The target is a type II toxin-antitoxin system RelE/ParE family toxin from Acidobacteriota.

Target sequence: MRRIVFSAEAKSDIRAIPQHIAMNILAAIHRFAEHGIGDVKELRGEAGEKRLRVGDYRVRFTEEHPQTLHIHTVRNRKDAYR

Starting antibody Fv, numbered sequentially along each chain: VH: EVQLVESGGGLIQPGGSLRLSCAASGFTLRDYLMSWVRQAPGKGLEWVSVILIGGITSYADSVKGRFTISRDNSKNTLYLQMSSLRAEDTAVYYCARDALDGLGYWGQGTMVTVSS VL: DIQMTQSPFTLSASVGDRVTITCRASQSIGSYLNWYQQKPGKAPKLLIYAASSLESGVPSRFSGSESGTDFTLTISSLQPEDFATYYCQQNWRLPATFGQGTKVEIK

Here is the predicted structure of the unmutated complex.
């Protein structure tokens, strides 16, 4: 099972999201970390950066040795298009 | 059977520190949101803090910077580390299992008294 | 922060009465509103979650409803064991704030 590390920005994002949505996003992140399951795409321009889609939200992350997910941001799709 | 048992309350002087514990049984504490809720004598309920399933924490403004919620998954125990205590922190402190369908399970509470 | 304004503060009633308690949110919270009952010296007990869903083991005389940001707890026929203090709580956003409470007393 992969370790999950949240950036300070990602923690702030999660705290601001309605609780039921935040919980679904956290569950999806853990499911991906444990089983590799999720709607994941690789992002252009950032070496190894990917996004996990959870409803209207996008989780931007990288995968690092030794089996660590670094969660960078959690944003609504409207705000994630920058 | 789900049970939550708080401990660690007592009498403390202003400016002091105290750690509350909440021993959980009948479920794995890591898999749930866990909250602290307090109630001053004769007053209403006040939300204090939550720890989310990812370990992310949040606090009421009245305690932010002074209180720290944490858990020890190997002991299935939730903690509230309180520092810089003030008279207005005097209350019964409850831990509760916090789910999207409300606070369905509560401990019986532990009393914290902050007095000179 | 979302403020929860609960009314009345105190309510006097007799066994058999229909009792209504209201709670207003300072902004939209959808249906993310819970109701709790608390008796002296005891921990609160969850009655209703998601504005209108009855918690397991709670008698059917309790019900909840919503209209916009106004939420109502109704006890259709008050029983002796229903004399207690009732709290609403929103769990839409952090901090998950409570109303100030309504004490239901014997008339």
């Amino acid at each position: 099972m992969r370790r999950i590390v949240f950036s300070a920005e990602a923690k702030s994002d999660i705290r601001a999201i309605p609780q039921h949505i935040a919980m679904n996003i956290l569950a999806a992140i853990h499911r991906f970390a444990e089983h590799g399951i999720g709607d994941v795409k690789e992002l252009r321009g950032e070496a190894g950066e990917k996004r996990l889609r959870v409803g209207d939200y996008r989780v931007r992350f990288t995968e690092e040795h030794p089996q660590t997910l670094h969660i960078h941001t959690v944003r609504n799709r409207k705000d994630a298009y920058r | 059977e789900v049970q939550l048992v708080e401990s660690g309350g007592g009498l403390i002087q202003p400016g002091g520190s105290l750690r509350l514990s909440c021993a959980a049984s009948g479920f794995t504490l890591r898999d749930y949101l866990m909250s602290w809720v307090r109630q001053a004598p004769g007053k209403g309920l006040e939300w204090v803090s939550v720890i989310l399933i990812g370990g992310i924490t949040s606090y009421a403004d009245s305690v932010k910077g002074r209180f720290t919620i944490s858990r020890d998954n190997s002991k299935n125990t939730l903690y509230l580390q309180m520092s810089s205590l003030r008279a207005e922190d005097t209350a019964v402190y409850y831990c509760a299992r916090d789910a999207l369908d409300g606070l369905g399970y509560w401990g019986q509470g532990t009393m914290v008294t902050v007095s000179s | 922060d979302i403020q929860m304004t609960q009314s009345p503060f105190t309510l006097s009633a007799s066994v058999g009465d229909r009792v209504t308690i209201t709670c207003r949110a300072s902004q939209s919270i959808g249906s993310y509103l819970n109701w709790y009952q608390q008796k002296p010296g005891k921990a609160p007990k969850l009655l209703i979650y998601a504005a209108s869903s009855l918690e397991s083991g709670v008698p059917s005389r309790f019900s909840g409803s919503e209209s916009g940001t106004d939420f109502t707890l109704t006890i259709s026929s008050l029983q002796p064991e229903d004399f207690a203090t009732y709290y609403c709580q929103q769990n839409w956003r952090l901090p998950a704030t409570f109303g100030q409470g309504t004490k239901v007393e014997i008339k």

Every structure and binding effect we discuss is inferred by computation, and none is measured.

## Variant 1: VH I53P and VL Y32L

We begin with a replacement in each chain. VH I53, which rests against target M23 and L26, becomes proline, and VL Y32, which touches and hydrogen-bonds to target H20, becomes leucine. Per the model, the pair probably impairs recognition of the target severely.

No reliable binding arrangement emerges. Proline may distort CDR-H2, and the leucine side chain cannot hydrogen-bond, but we cannot separate these effects. The starting design remains our best so far, the incumbent.

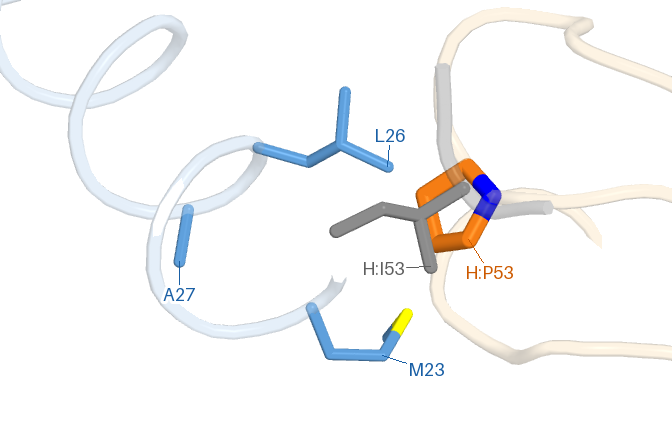
VH I53P overlaid on the earlier pose near target M23, L26 and A27, with the old side chain gray, the new one orange and target residues blue. Each close-up shows one of several predicted models, with close polar atoms joined by dashes; the text follows the consensus of the predictions, so the two can differ.

## Variant 2: VL W92Y

VL W92 lies against target P18 and H20, and its backbone hydrogen-bonds to that of target Q19. Here it becomes tyrosine. The sequence containing VL W92Y is predicted to bind more tightly, and it becomes the incumbent.

Tyrosine keeps all those interactions, while VH I56 loses contact with target R15. Perhaps the smaller ring fits more comfortably, though the contacts alone do not explain the gain.

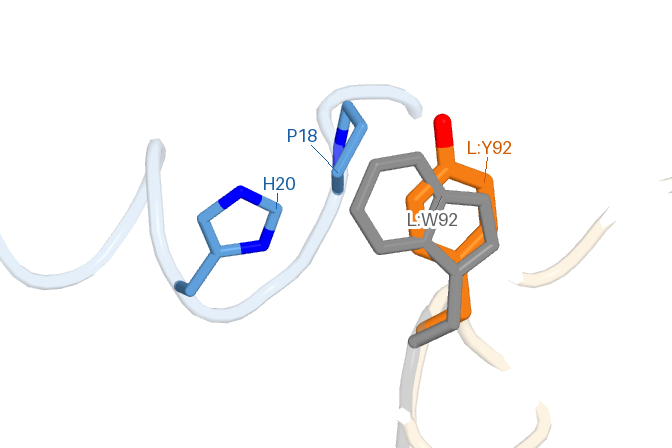
VL W92Y beside target P18 and H20.

## Variant 3: VL N91D

Next door, VL N91 only grazes target Q19, and it becomes aspartate. The predicted affinity for VL N91D is badly compromised.

The antibody can no longer be placed with confidence. Since the two side chains are nearly the same shape, the likely trouble is the new negative charge or the lost hydrogen-bond donor.

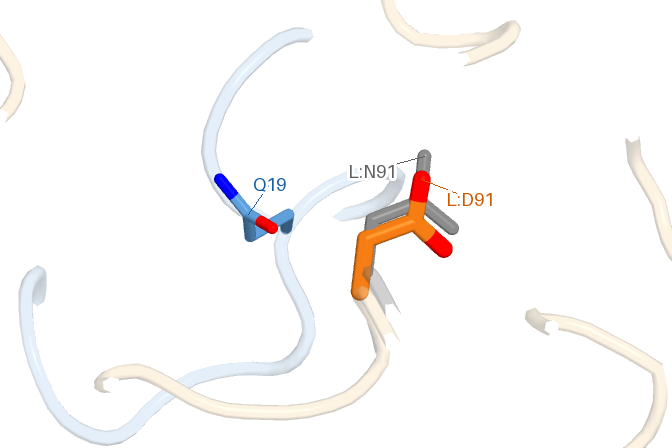
VL N91D overlaid on the earlier pose near target Q19.

## Variant 4: VL Y32K

Now VL Y32, which leans on target H20, becomes lysine. By prediction, the VL Y32K variant should bind about as well as the incumbent, which keeps its place.

Lysine also lies against target H20, and VH I53 picks up contact with target L26. The long hydrocarbon stem of lysine can apparently stand in for the ring.

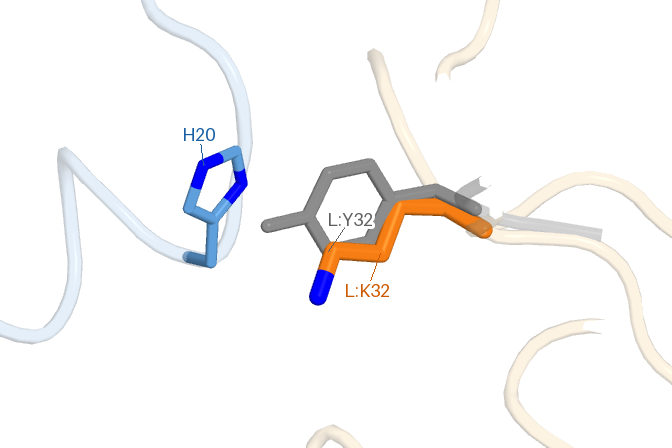
VL Y32K beside target H20.

## Variant 5: VH S58V and VL L94I

VH S58, just within reach of target R15, becomes valine, and VL L94, which sits against target Q19, becomes isoleucine. As long as both are included, the binder is expected to fall far short of the incumbent.

We get no trustworthy complex to inspect. Both new side chains branch close to the backbone, which could crowd a loop, but this pair cannot tell us which matters.

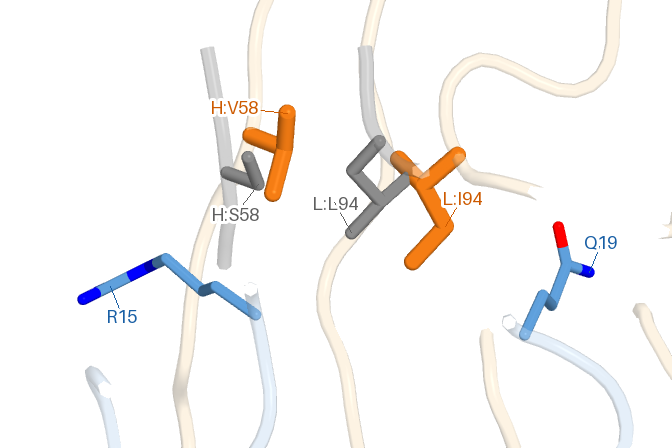
VL L94I and VH S58V with target R15 and Q19.

## Variant 6: VH D98N and VL N91D

VH D98 in CDR-H3 has no lasting contact with the target and becomes asparagine. VL N91, at the fringe of target Q19, becomes aspartate. Per the model, these replacements probably do great harm to recognition.

Again the placement is uncertain. The net charge is unchanged here, so removing an acid elsewhere, at least this one, does not seem to rescue VL N91D.

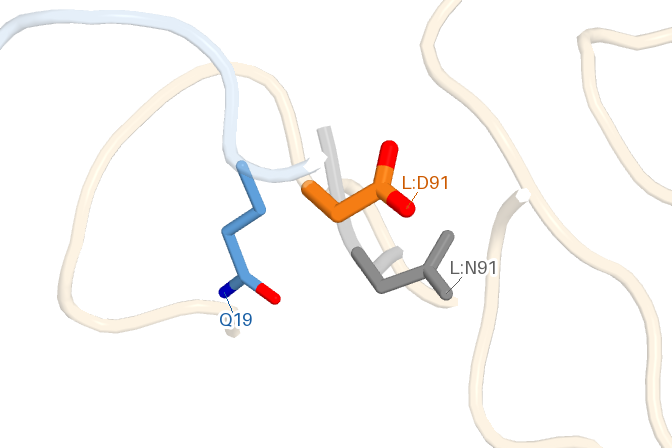
VL N91D near target Q19.

## Variant 7: VH L33A and VH S58V

VH L33, which presses on target M23, shrinks to alanine, while VH S58, brushing target R15, becomes valine. The sequence containing both is computed to bind more tightly, so we carry them forward with VL W92Y.

Alanine hardly reaches target M23, while valine settles against target R15. VH D31 gains a hydrogen bond to target H30, and VH I53 gains contact with target L26 and H30. The smaller residue may let the heavy-chain loops sit closer, though the credit belongs to the pair. Since valine is tolerated here, suspicion in variant 5 shifts toward VL L94I.

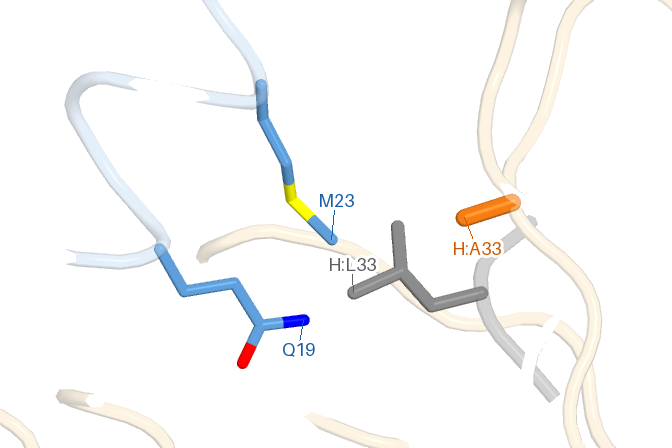
VH L33A with target Q19 and M23.

## Variant 8: VL N91D and VL L94I

VL N91 skims target Q19, and VL L94 rests on it. They become aspartate and isoleucine, respectively. Predicted affinity for this combination is heavily compromised.

The model finds no dependable pose. The aspartate was harmful alone and could account for this, so we learn little about the isoleucine.

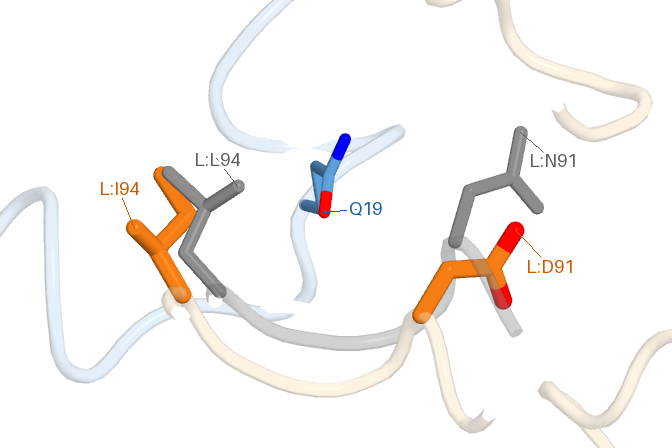
VL L94I and VL N91D around target Q19.

## Variant 9: VH I56L and VL Y32L

VH I56 nestles among target F6, K11 and I14, and VL Y32 touches target H20. Both become leucine. This variant should, by the computation, bind far less tightly than the incumbent.

There is no convincing complex. Leucine is hydrophobic too, so side-chain shape may matter at one or both sites. VL Y32L has now appeared in two unfavorable pairs, but never alone.

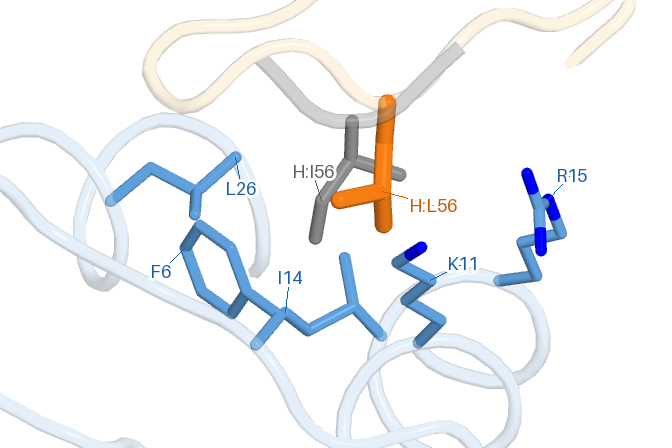
VH I56L among target F6, K11, I14, R15 and L26.

## Variant 10: VH R30L and VH A33E

In CDR-H1, VH R30 contacts target M1 and becomes leucine, while VH A33, scarcely reaching target M23, becomes glutamate. With these included, the binder is predicted to underperform the incumbent by a wide margin.

Leucine only grazes target H30. Glutamate does reach target M23, but VH D31 loses its hydrogen bond to target H30, and VL Y92 lets go of target H20. Pressing a charge against methionine may be costly, as may losing the arginine.

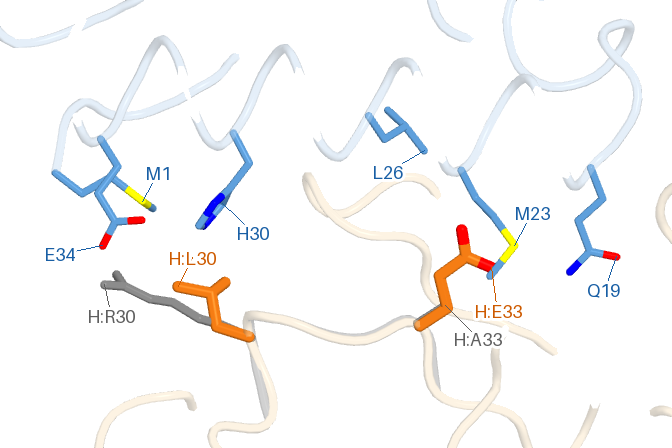
VH R30L and VH A33E with nearby target residues, including M1, M23 and H30.

## Variant 11: VL Y32T and VL Y92V

VL Y32 and VL Y92 both touch target H20, and the latter also meets target P18 and the Q19 backbone. They become threonine and valine, respectively. Per the model, this probably weakens recognition drastically.

The binding arrangement is unresolved. A reasonable guess is that these short, branched side chains cannot cover the surface the rings did.

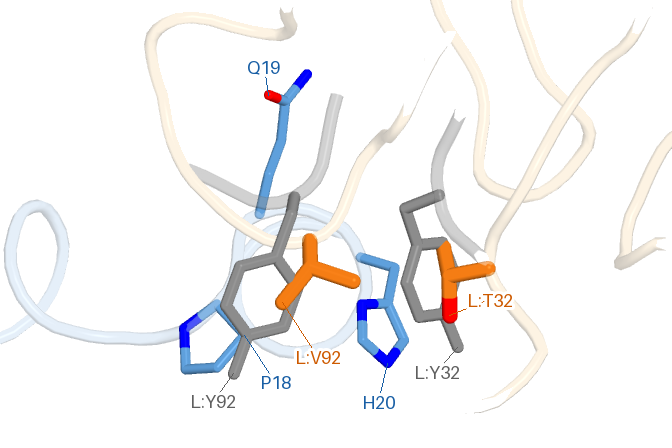
VL Y92V and VL Y32T with target P18, Q19 and H20.

## Variant 12: VH V58E and VL N91D

VH V58, lying along target R15, becomes glutamate, and VL N91, in faint contact with target Q19, becomes aspartate. The sequence containing both is predicted to bind much more loosely.

And yet the glutamate forms a salt bridge with target R15, and VH I53 gains contact with target A27. The aspartate still only skims target Q19, while VL Y92 loses target H20. Whatever the salt bridge offers, it seems too little to make up for VL N91D.

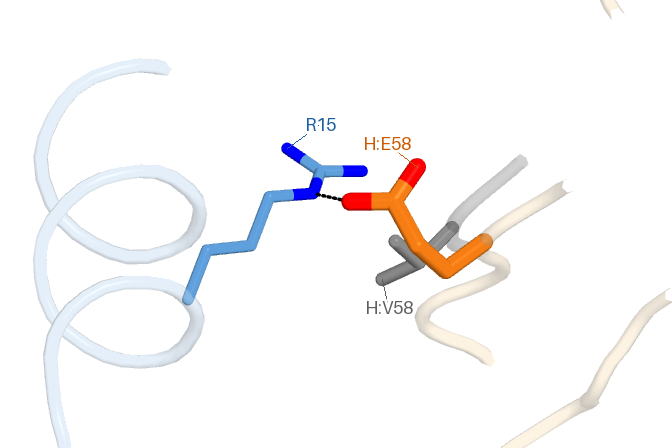
VH V58E beside target R15.

## Variant 13: VL N91D

Now VL N91, still at the edge of target Q19, becomes aspartate as the only change to the present incumbent. Predicted affinity for VL N91D is compromised, though by a smaller margin than in variant 3.

This time we can see a complex. The aspartate brushes target Q19 and H20, VH I53 gains target A27, and VL Y92 again parts from target H20. That suggests the aspartate disturbs its neighbor's packing while gaining no strong partner of its own.

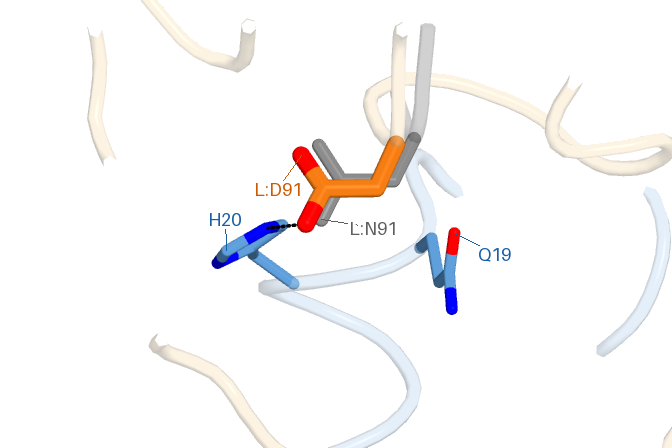
VL N91D with target Q19 and H20.

## Variant 14: VH R30S and VL Y92W

VH R30, which touches target M1, becomes serine. VL Y92, against target P18 and H20 and backbone-bonded to target Q19, returns to tryptophan. This variant is expected to bind far less tightly than the incumbent.

No reliable structure shows us why. Undoing the favorable replacement from variant 2 plausibly contributes, and losing the arginine may add to the cost.

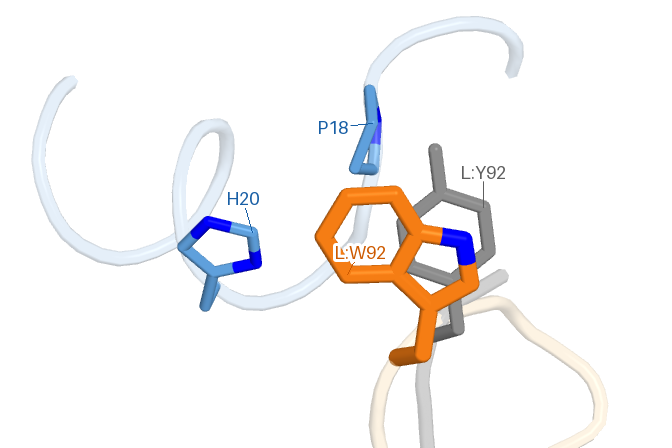
VL Y92W beside target P18 and H20.

## Variant 15: VH G54A and VL Y92H

VH G54, which only just meets target I4 and F6, becomes alanine. VL Y92, spanning target P18 to H20, becomes histidine. As long as both are present, the binder is predicted to trail the incumbent badly.

Alanine makes contact with target F6. Histidine keeps target P18 and the backbone bond to target Q19, but loses target H20. That loss recalls variants 10, 12 and 13, making the smaller, more polar ring a suspect, though it is not tested alone.

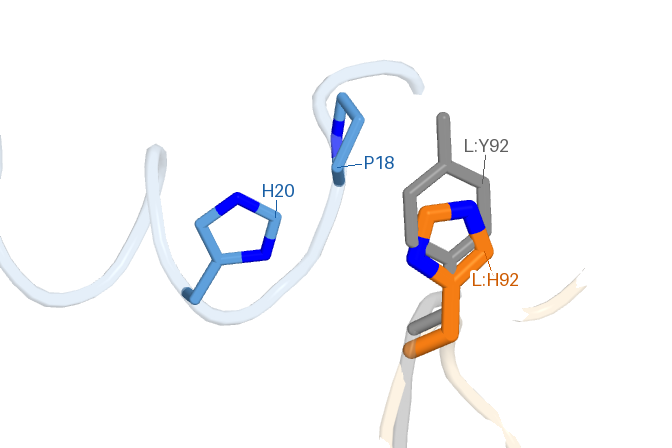
VL Y92H beside target P18 and H20.

## Variant 16: VH G54L and VL L94H

VH G54, on the margin of target I4 and F6, becomes leucine, and VL L94, against target Q19, becomes histidine. Per the model, the pair probably enhances recognition, and both replacements join the incumbent.

Leucine reaches target I4, F6, L26, I29 and H30, a largely hydrophobic patch where a strand meets a helix. Histidine stays on target Q19, which VH L100 now contacts too. Meanwhile, target H30 loses its hydrogen bond with VH D31 and its contact with VH I53. Filling the patch plausibly outweighs those losses, although the histidine may also contribute.

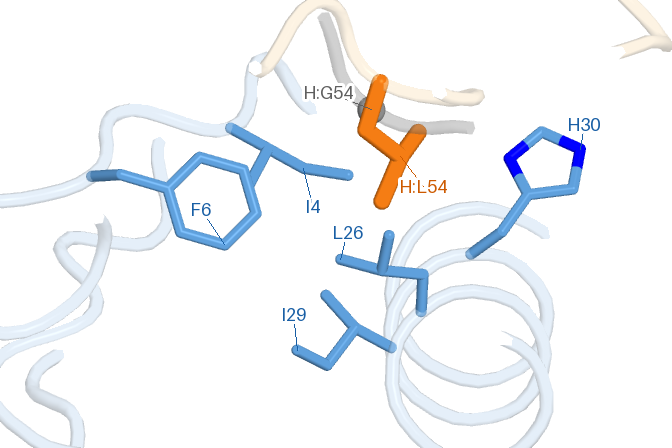
VH G54L among target I4, F6, L26, I29 and H30.

## Variant 17: VL Y32R and VL Y92R

VL Y32 rests on target H20, and VL Y92 engages target P18, Q19 and H20. Both become arginine. The sequence containing them is modelled as binding far more loosely.

The antibody shifts on the target, and neither arginine holds a lasting contact. Lysine was tolerated at VL position 32, so positive charge there is unlikely to be the whole story. Losing both rings, or adding two nearby charges, may be too much.

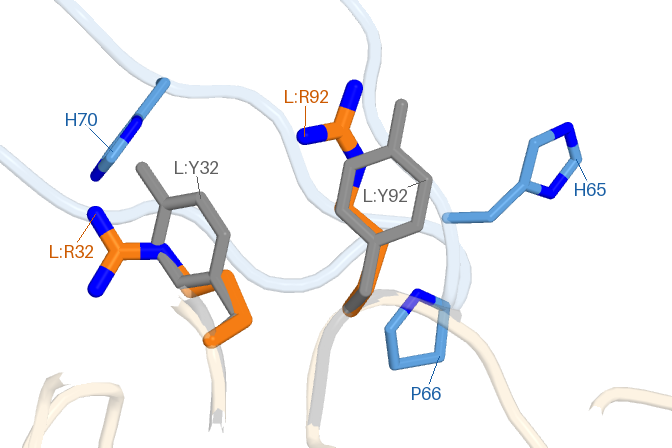
VL Y92R and VL Y32R near target H65, P66 and H70, with the old binder overlaid on the new pose.

## Variant 18: VH L54N

VH L54, surrounded by target I4, F6, L26, I29 and H30, becomes asparagine. Predicted affinity for VH L54N is severely compromised.

The model cannot settle on a complex. Asparagine is close to leucine in size but polar, so this single replacement supports the idea that the patch prefers a nonpolar partner.

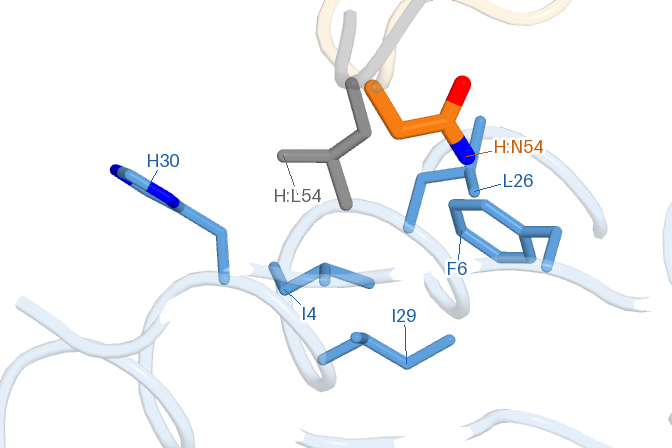
VH L54N overlaid on the earlier pose among target I4, F6, L26, I29 and H30.

## What the predictions favor

The overall best design is variant 16, which carries VH L33A, G54L and S58V with VL W92Y and L94H. It is predicted to bind far better than the starting design, and its interface is modelled with confidence.

Final sequence: VH: EVQLVESGGGLIQPGGSLRLSCAASGFTLRDYAMSWVRQAPGKGLEWVSVILILGITVYADSVKGRFTISRDNSKNTLYLQMSSLRAEDTAVYYCARDALDGLGYWGQGTMVTVSS VL: DIQMTQSPFTLSASVGDRVTITCRASQSIGSYLNWYQQKPGKAPKLLIYAASSLESGVPSRFSGSESGTDFTLTISSLQPEDFATYYCQQNYRHPATFGQGTKVEIK

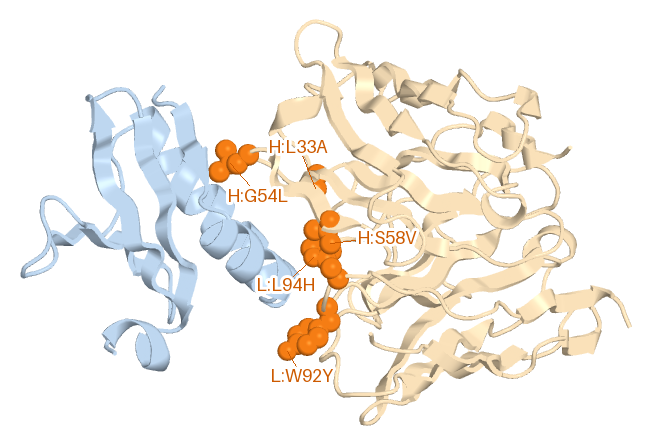
The whole final complex, with the target pale blue, the binder pale orange and side chains that differ from the start as orange spheres.

So what does this target want? On the VH side, the predictions favor a hydrophobic CDR-H2. VH L54 covers the patch around target I4, F6 and I29, VH L52 and I53 meet target L26, and VH I56 fits against target F6, K11 and I14. Target R15 is held by a backbone hydrogen bond with VH T57 and by VH V58, which is favored together with a small residue at VH position 33.

On the VL side, they favor close coverage of target P18 to H20. Tyrosine is the preferred residue among those tried at VL position 92, while position 32 accepts tyrosine or lysine. VL R93 hydrogen-bonds to the backbone of target A16 and lies on target P18. VL H94 meets target Q19, and VH L100 reaches both target Q19 and H20.

The predictions argue most directly against aspartate at VL position 91 and polar asparagine at VH position 54. Less directly, they warn against removing both VL tyrosines at the interface or loosening VL Y92 from target H20, even when a new contact appears elsewhere.